Client: The target is the calcium/calmodulin-dependent protein kinase II association-domain domain-containing protein from Zetaproteobacteria.

Target sequence: MRYILLLVALFFSACTDLDKSQIDELLDQRNASISQKNIETYTDLLSQSYLDNAGHEAIKSMQHIFATFEKIEMVSRDRRIQINGKNHAICEQTYVLKVFSDNEWRKMVKREQLKFERENGHWKISSGL

Starting antibody Fv: VH: EVKLQESGPSLVKPSQTLSLTCSVTGDLFFTGRWSWIRQFPGNRLEYMGFVNNGGSTYYNPSLKSRISITRDTSKNQYYLDLNSVTTEDTAVYYCANEFSDYWGQGTTVTVSS VL: DIELTQSPATLSVTPGNSVSISCRASQSLTEPFDFSGLFWYQQKSHESPRLLIKYVAFLESGIPSRFSGSGSGTDFTLSINSVETEDLAVYFCQQSKNDISTFGGGTKLEIK

Predicted structure:
Amino acid sequence: MRYILLLVALFFSACTDLDKSQIDELLDQRNASISQKNIETYTDLLSQSYLDNAGHEAIKSMQHIFATFEKIEMVSRDRRIQINGKNHAICEQTYVLKVFSDNEWRKMVKREQLKFERENGHWKISSGL
Amino acid sequence: EVKLQESGPSLVKPSQTLSLTCSVTGDLFFTGRWSWIRQFPGNRLEYMGFVNNGGSTYYNPSLKSRISITRDTSKNQYYLDLNSVTTEDTAVYYCANEFSDYWGQGTTVTVSS
Amino acid sequence: DIELTQSPATLSVTPGNSVSISCRASQSLTEPFDFSGLFWYQQKSHESPRLLIKYVAFLESGIPSRFSGSGSGTDFTLSINSVETEDLAVYFCQQSKNDISTFGGGTKLEIK
């Protein structure tokens, strides 16, 4: 019976697709939290391991950036997500961050790599920030 | 527009407590930090500490046992208390909002017998 | 603590010429999205400091465009293109990466 192997392969593909969709949504939430200057939502997307190491300084920096610029827009493109087992993932993407200051928009564009780990059933950003 | 104004004594004796008030008028944007900064003779600036919107405080370690920064949101004021002053605390004292770049005019405090 | 070293301590310039002021940090000021927590202030005699530039390169509202900033990591520069007599002041850099910020020692710009 070869259909069991095919069904198992389809099941693993569906699980991987769900994980990619969840990470995709997490990264859209990150973009929105930055664009809306929502520090609480931004912080909630970070893993506890990250928060315990560098998180306090990163949160301080994001708060200061939010206060400094009148308007912020963040989007990303060319998102490539790789699931590495049940609890780890990597994303490479290009972010476009625009900040408004002194009646002028300035744009910053960069290719970033983010790593993710699953905590209590939820994907979180664990490095690359 | 936000405006900051320092008030308090211009002369304090050694070993006393220096107490200053910063009065804030205009629209208050609490995403910033409400700071005290002093400038010694010879232009050197020293960041003393801040109180944030949630009431948490952070102090320069060089002042840690002597400094207290507090806020009264009902009066739109925040305060500096510096205990056990010496002549080395003679400076111009500024209140400032670190994130919005508003500074008071500064108040000169001389510590002398 | 992050120490900031400014150079030169004093700078004398004829109006119309351009100058640059250096600020060097004892450790990297890099923050998320490649921001650097480095700020520039101007202080004229008997006045409080005035913010010129935020995050290395972002001019504060109302600051003349002859002022500009650049740099990354540990090395930063304030540039004044075509200095005017009103630019007579002491200039300070400030780092805001740590909870307790620090200032450079200042650079006195003299007009000759």
């Amino acid at each position: 019976m070869r259909y069991i192997l095919l069904l198992v392969a389809l099941f693993f593909s569906a699980c991987t697709d769900l994980d990619k969709s969840q990470i995709d949504e997490l990264l859209d939430q990150r973009n929105a939290s930055i664009s809306q200057k929502n520090i609480e939502t931004y912080t909630d997307l970070l893993s506890q391991s990250y928060l315990d190491n560098a998180g306090h300084e990163a949160i301080k920096s994001m708060q200061h950036i939010f206060a400094t610029f009148e308007k912020i827009e963040m989007v990303s493109r060319d998102r490539r997500i790789q699931i590495n087992g049940k609890n780890h993932a990597i994303c490479e993407q290009t972010y476009v961050l625009k900040v408004f200051s002194d009646n002028e928009w300035r744009k910053m564009v960069k290719r970033e790599q983010l790593k993710f780990e699953r905590e209590n059933g939820h994907w979180k950003i664990s490095s690359g920030l | 527009e936000v405006k900051l104004q320092e008030s308090g004594p211009s002369l304090v004796k050694p070993s006393q407590t220096l107490s200053l008030t910063c009065s804030v008028t205009g629209d208050l944007f609490f995403t910033g930090r409400w700071s005290w900064i002093r400038q010694f003779p010879g232009n050197r600036l020293e960041y003393m500490g801040f109180v944030n919107n949630g009431g948490s405080t952070y102090y320069n370690p060089s002042l840690k046992s002597r400094i207290s920064i507090t806020r009264d949101t009902s009066k739109n004021q925040y305060y500096l208390d510096l205990n056990s002053v010496t002549t080395e605390d003679t400076a111009v004292y500024y209140c400032a909002n670190e994130f919005s770049d508003y500074w008071g005019q500064g108040t000169t405090v001389t510590v002398s017998s | 603590d992050i120490e900031l070293t400014q150079s030169p301590a004093t700078l004398s310039v004829t109006p119309g010429n351009s100058v640059s002021i250096s600020c060097r940090a004892s450790q990297s000021l890099t923050e998320p999205f490649d921001f650097s927590g480095l700020f520039w202030y101007q202080q004229k005699s008997h006045e409080s400091p005035r913010l010129l530039i935020k995050y290395v390169a972002f001019l504060e509202s109302g600051i003349p465009s002859r002022f500009s900033g650049s740099g990354s990591g540990t090395d930063f520069t304030l540039s004044i293109n075509s200095v005017e007599t009103e630019d007579l002041a002491v200039y300070f850099c400030q780092q805001s990466k740590n909870d307790i910020s620090t200032f450079g020692g200042g650079t006195k710009l003299e007009i000759k």

Consultant: Every structure and binding effect discussed here is a computational prediction, not a measurement.

Client: Numbering sequentially along the heavy chain (HC) and light chain (LC), what do HC T31S and LC E31T do together?

Consultant: The design is a far poorer predicted binder. In the parent, LC E31 in CDR-L1 hydrogen-bonds to target S61, while HC T31 has no lasting target contact. The shorter threonine might not reach S61, but the design has no reliable pose, and neither mutation can be singled out.

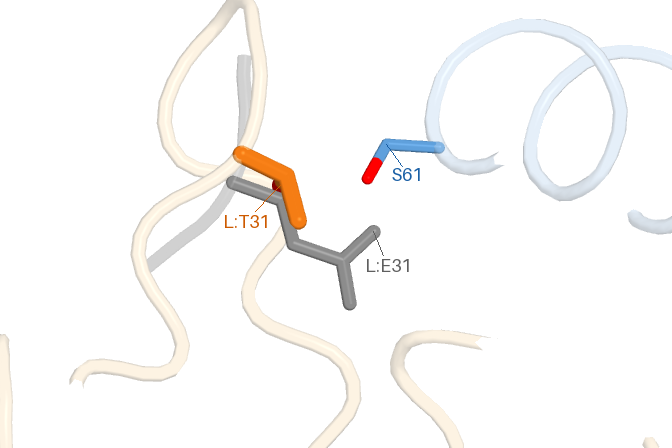
LC E31T beside target S61, with the old side chain gray, the new one orange and target residues blue. The close-ups each come from a single predicted structure, whose polar contacts are dashed; the text goes by what most predictions agree on, which may be fewer bonds.

Client: What about LC F58D with LC N98G?

Consultant: Predicted binding is greatly reduced, and the antibody cannot be placed with confidence. LC F58 in CDR-L2 lies against target F69, V99 and R106, and the backbone of LC N98 in CDR-L3 hydrogen-bonds to target K60. Aspartate puts a charge on a largely nonpolar patch and glycine may loosen its loop, so either could contribute.

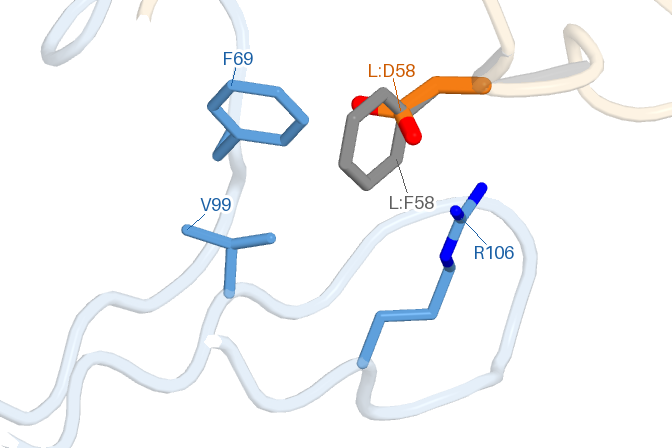
LC F58D laid onto the parent's pose, with target F69, V99 and R106.

Client: And HC F99S with LC F35L?

Consultant: This design ranks far worse. HC F99 in CDR-H3 rests against target H64 and A67, whereas serine only grazes target D102. At LC 35 in CDR-L1, leucine keeps target I65, F69 and L97 but loses M108. The pose shifts, and a new salt bridge from LC K54 to target D102 does not make up for what are probably losses of nonpolar contact.

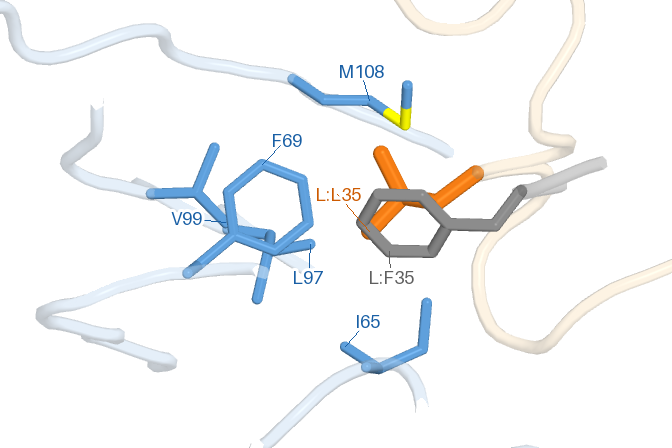
LC F35L with target I65, F69, L97, V99 and M108.

Client: How does LC Y55S with LC D99P fare?

Consultant: The pair is predicted to impair binding severely, leaving no dependable pose. LC Y55 in CDR-L2 hydrogen-bonds to target H64 and covers H64, I65, T68 and F69, while LC D99 only brushes target K60. Losing the large ring seems the likelier cause, though proline could also distort CDR-L3.

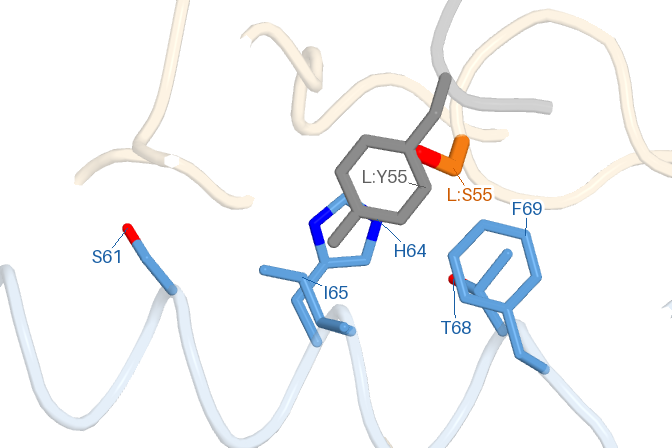
LC Y55S with target S61, H64, I65, T68 and F69.

Client: What happens with LC E31D and LC F35W?

Consultant: They are predicted to be strongly deleterious, and the binding mode becomes uncertain. Aspartate shortens the side chain that reaches target S61, while tryptophan enlarges the ring seated among target I65, F69, L97 and M108. This design cannot separate the two effects.

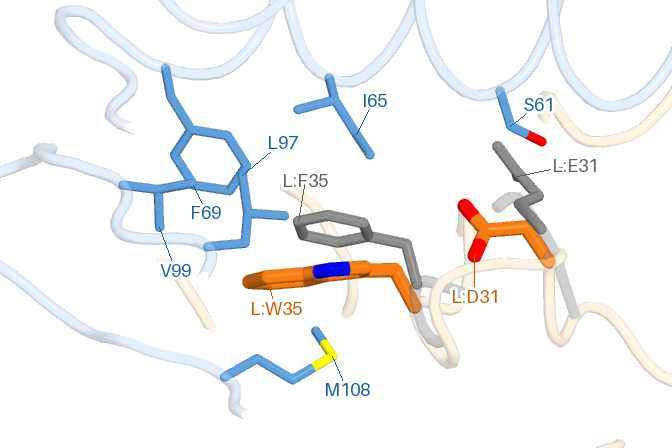
LC F35W and LC E31D with target S61, I65, F69, L97, V99 and M108.

Client: And LC F35W alone?

Consultant: It also ranks far worse, with no trustworthy pose, so tryptophan is enough to account for the previous result. I infer that the hydrophobic site around LC F35 has no room for a larger ring.

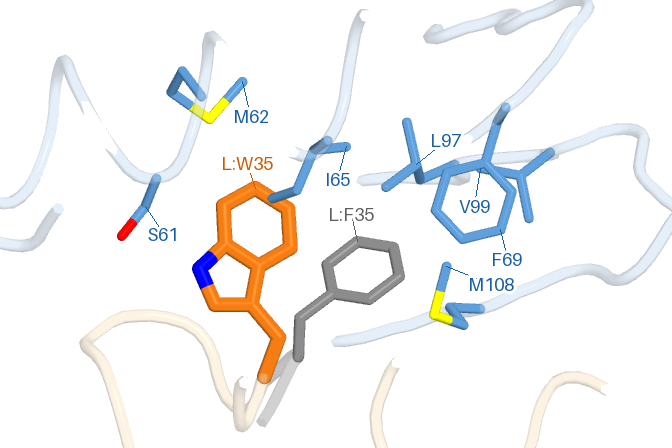
LC F35W laid onto the parent's pose, with target S61, M62, I65, F69, L97, V99 and M108.

Client: What does LC F58Q do?

Consultant: Predicted binding is sharply reduced, and no convincing complex emerges. Glutamine is uncharged, but its polar amide is probably a poor substitute for a flat, nonpolar ring against target F69, V99 and R106.

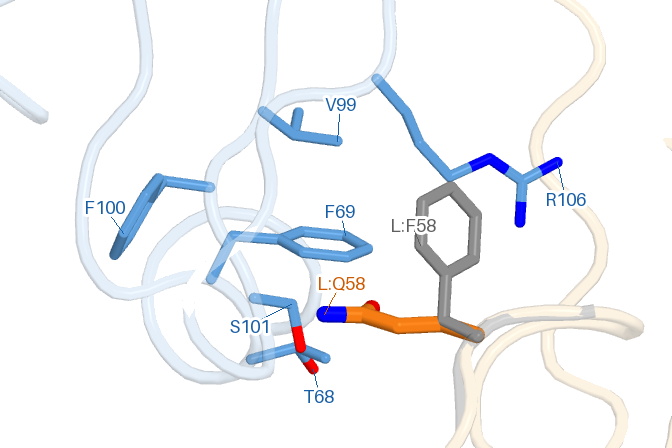
LC F58Q laid onto the parent's pose, with target T68, F69, V99, F100, S101 and R106.

Client: How about HC F99V?

Consultant: This mutation is predicted to be about neutral. Valine gives up the contacts with target H64 and A67, while LC P32 gains one with target A58. The ring at HC 99 therefore looks dispensable, which casts suspicion on LC F35L in the earlier pair, although serine need not behave like valine. The parent stays as it is.

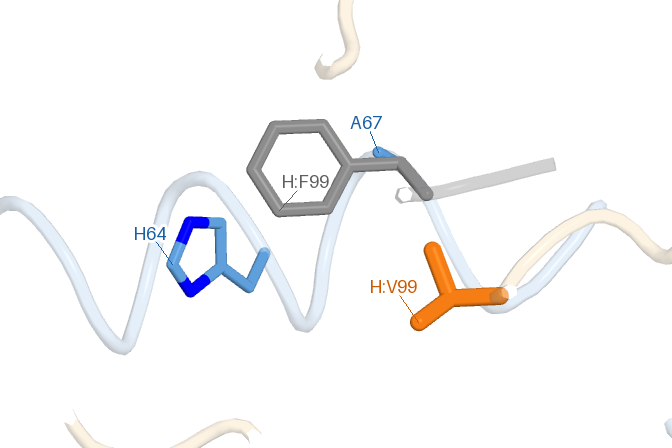
HC F99V with target H64 and A67.

Client: What comes of LC Y55H with LC E60D?

Consultant: The result is a much poorer predicted binder whose pose is unresolved. LC E60 has no steady contact with the target, so the tyrosine is the more plausible loss. Histidine is smaller and more polar, and may cover target I65 and F69 less well, but its effect is not isolated here.

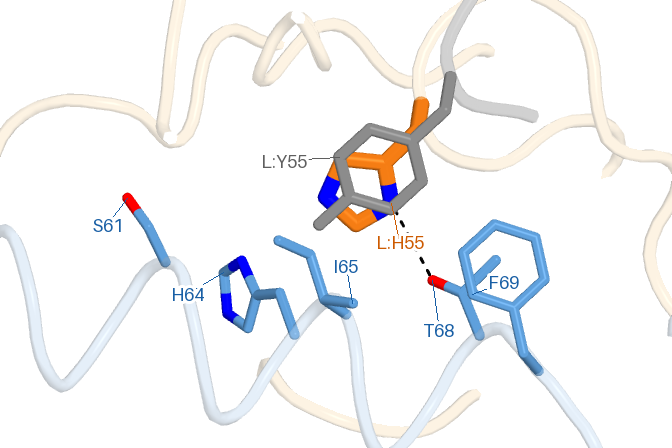
LC Y55H with target S61, H64, I65, T68 and F69.

Client: And LC A57S?

Consultant: It is predicted to improve binding. The alanine in CDR-L2 already makes a backbone hydrogen bond to target R106. Serine keeps it and adds another, its small hydroxyl being a suitable partner for arginine, which plausibly explains the gain. Elsewhere, LC P32 meets target A58 and HC R33 stops resting against target K60. This design becomes the parent.

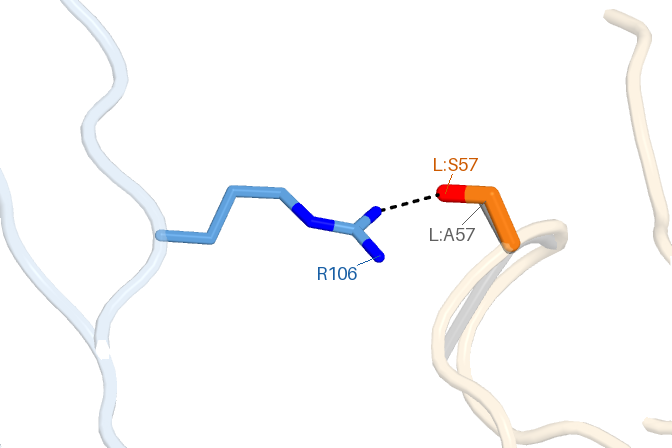
LC A57S with target R106.

Client: On that parent, what do LC D34Y and LC F35W do?

Consultant: Predicted binding is heavily reduced, with no credible pose. LC D34 in CDR-L1 forms a salt bridge with target K110, which tyrosine cannot make. But the tryptophan is strongly deleterious by itself in the starting design's predictions, so this says little about the value of the salt bridge.

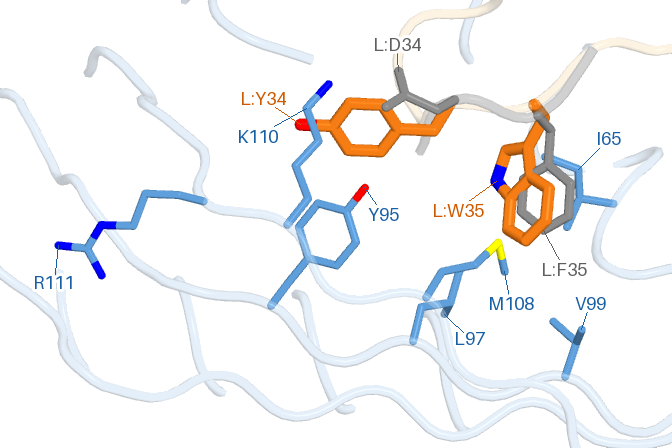
LC F35W and LC D34Y laid onto the parent's pose, with target I65, Y95, L97, V99, M108, K110 and R111.

Client: What about LC E31V with LC F33L?

Consultant: This design is a better predicted binder. Valine loses the hydrogen bond to target S61 but still touches it. LC F33 sits among target R30, I34, M62, M74, Y95 and L97. Leucine keeps the nonpolar contacts with I34, M62, M74 and L97, lets go of R30, and trades packing against Y95 for a backbone hydrogen bond to it.

LC D99 also gains a hydrogen bond to target H56, though it approaches the like-charged E57, and LC K54 loses one to target S101. The smaller side chains may let CDR-L1 settle better, but neither earns the credit alone. Both join LC A57S in the new parent.

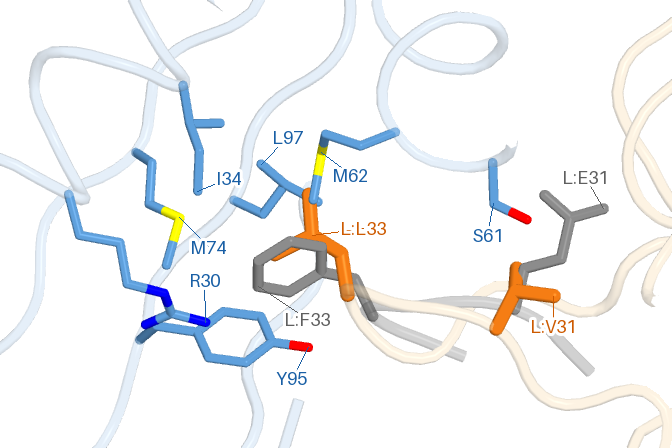
LC F33L and LC E31V with target R30, I34, S61, M62, M74, Y95 and L97.

Client: How does LC Y55L compare?

Consultant: Predicted binding is essentially unchanged. Leucine cannot hydrogen-bond to target H64, yet it still covers H64, I65, T68 and F69, suggesting that nonpolar bulk matters more here than the hydroxyl. LC S57 loses its bonds to target R106, perhaps offset by new CDR-L1 contacts with target S61, Y95 and L129. The parent keeps its tyrosine.

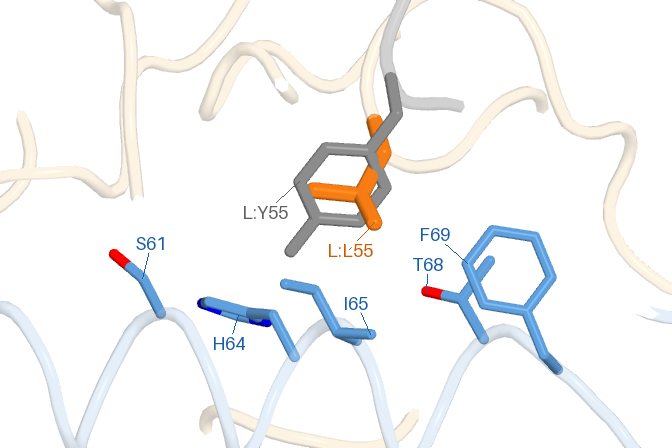
LC Y55L with target S61, H64, I65, T68 and F69.

Client: And LC F35K?

Consultant: It is predicted to be highly deleterious, and the model finds no firm placement. Lysine would bring a charge among target I65, F69, L97 and M108, where burying it is presumably costly.

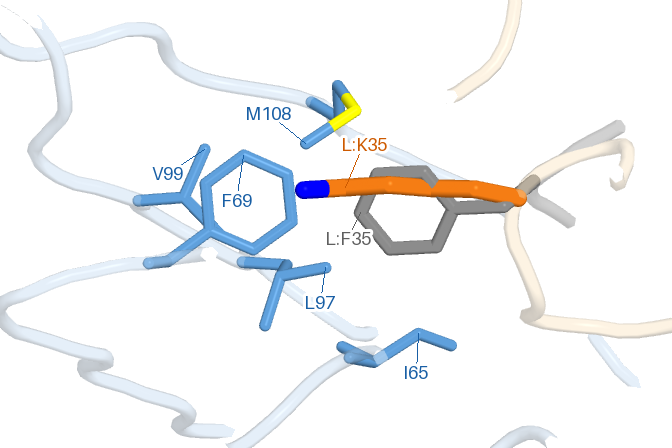
LC F35K laid onto the parent's pose, with target I65, F69, L97, V99 and M108.

Client: What does LC Y55S do by itself?

Consultant: The design ranks far worse. Serine retains none of the tyrosine's contacts with target H64, I65, T68 and F69, and gains elsewhere, including a backbone hydrogen bond from LC D99 to target K60, do not compensate. Set beside leucine, this supports a need for a sizeable hydrophobic side chain.

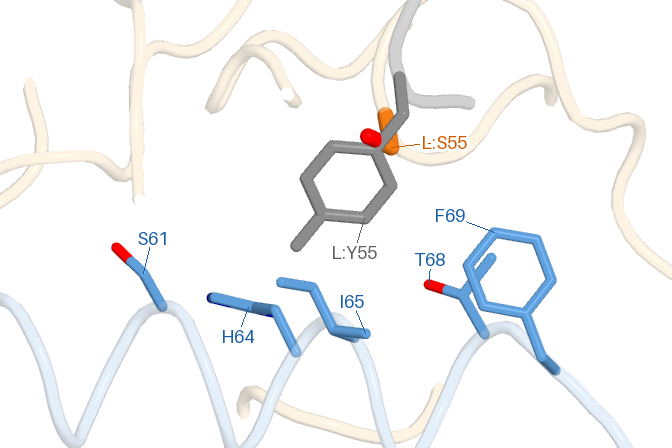
LC Y55S with target S61, H64, I65, T68 and F69.

Client: And LC F58L?

Consultant: This mutation is predicted to impair binding greatly. Leucine still meets target F69 and R106 but no longer reaches V99. LC S57 also loses its backbone bond to target R106, and LC Y55 its packing against target H64. LC K54 gains a salt bridge to target D102, but LC E60 comes near that same negative charge. Similar losses at V99 and R106 are tolerated with LC Y55L, so the contacts only partly explain the drop. The ring's shape may matter.

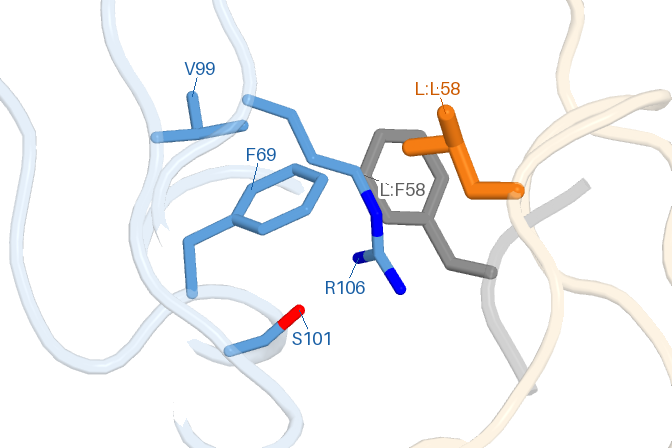
LC F58L with target F69, V99, S101 and R106.

Client: Which design is best overall?

Consultant: The one carrying LC E31V, LC F33L and LC A57S. It is a far better predicted binder than the start, and its interface is modelled with confidence.

Final sequence: VH: EVKLQESGPSLVKPSQTLSLTCSVTGDLFFTGRWSWIRQFPGNRLEYMGFVNNGGSTYYNPSLKSRISITRDTSKNQYYLDLNSVTTEDTAVYYCANEFSDYWGQGTTVTVSS VL: DIELTQSPATLSVTPGNSVSISCRASQSLTVPLDFSGLFWYQQKSHESPRLLIKYVSFLESGIPSRFSGSGSGTDFTLSINSVETEDLAVYFCQQSKNDISTFGGGTKLEIK

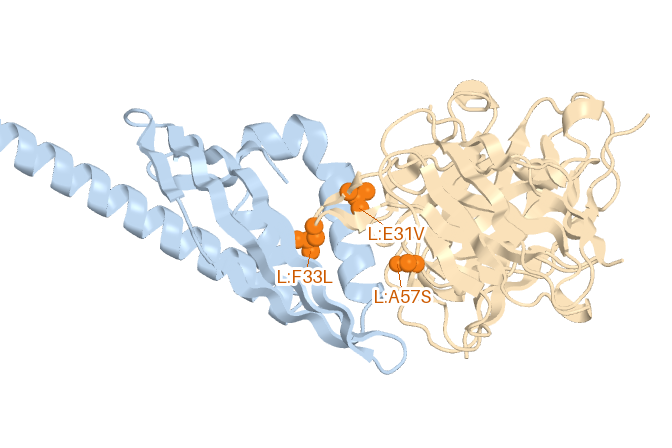
The whole final complex, with the target pale blue, the binder pale orange and side chains that differ from the start as orange spheres.

Client: So what does this target want from a binder?

Consultant: The predictions favor hydrophobic side chains of the right size, presented by CDR-L1 and CDR-L2. They favor phenylalanine at LC 35, against target I65, F69, L97 and M108, and at LC 58, against target F69, V99 and R106. LC 55 takes tyrosine or leucine to cover the target helix around H64 and I65. Leucine at LC 33 suits the site formed by target I34, M62, M74 and L97, at least alongside valine at LC 31.

Among polar contacts, the predictions favor serine at LC 57 beside target R106. The best design also keeps the salt bridge from LC D34 to target K110, and hydrogen bonds from HC Y58 and LC D99 to target H56, though none is tested alone. HC 99 tolerates valine in place of its ring.

They disfavor tryptophan or lysine at LC 35, serine at LC 55, and glutamine or even leucine at LC 58. Leucine at LC 35, histidine at LC 55 and aspartate at LC 58 are also suspect, although each appears only with another mutation.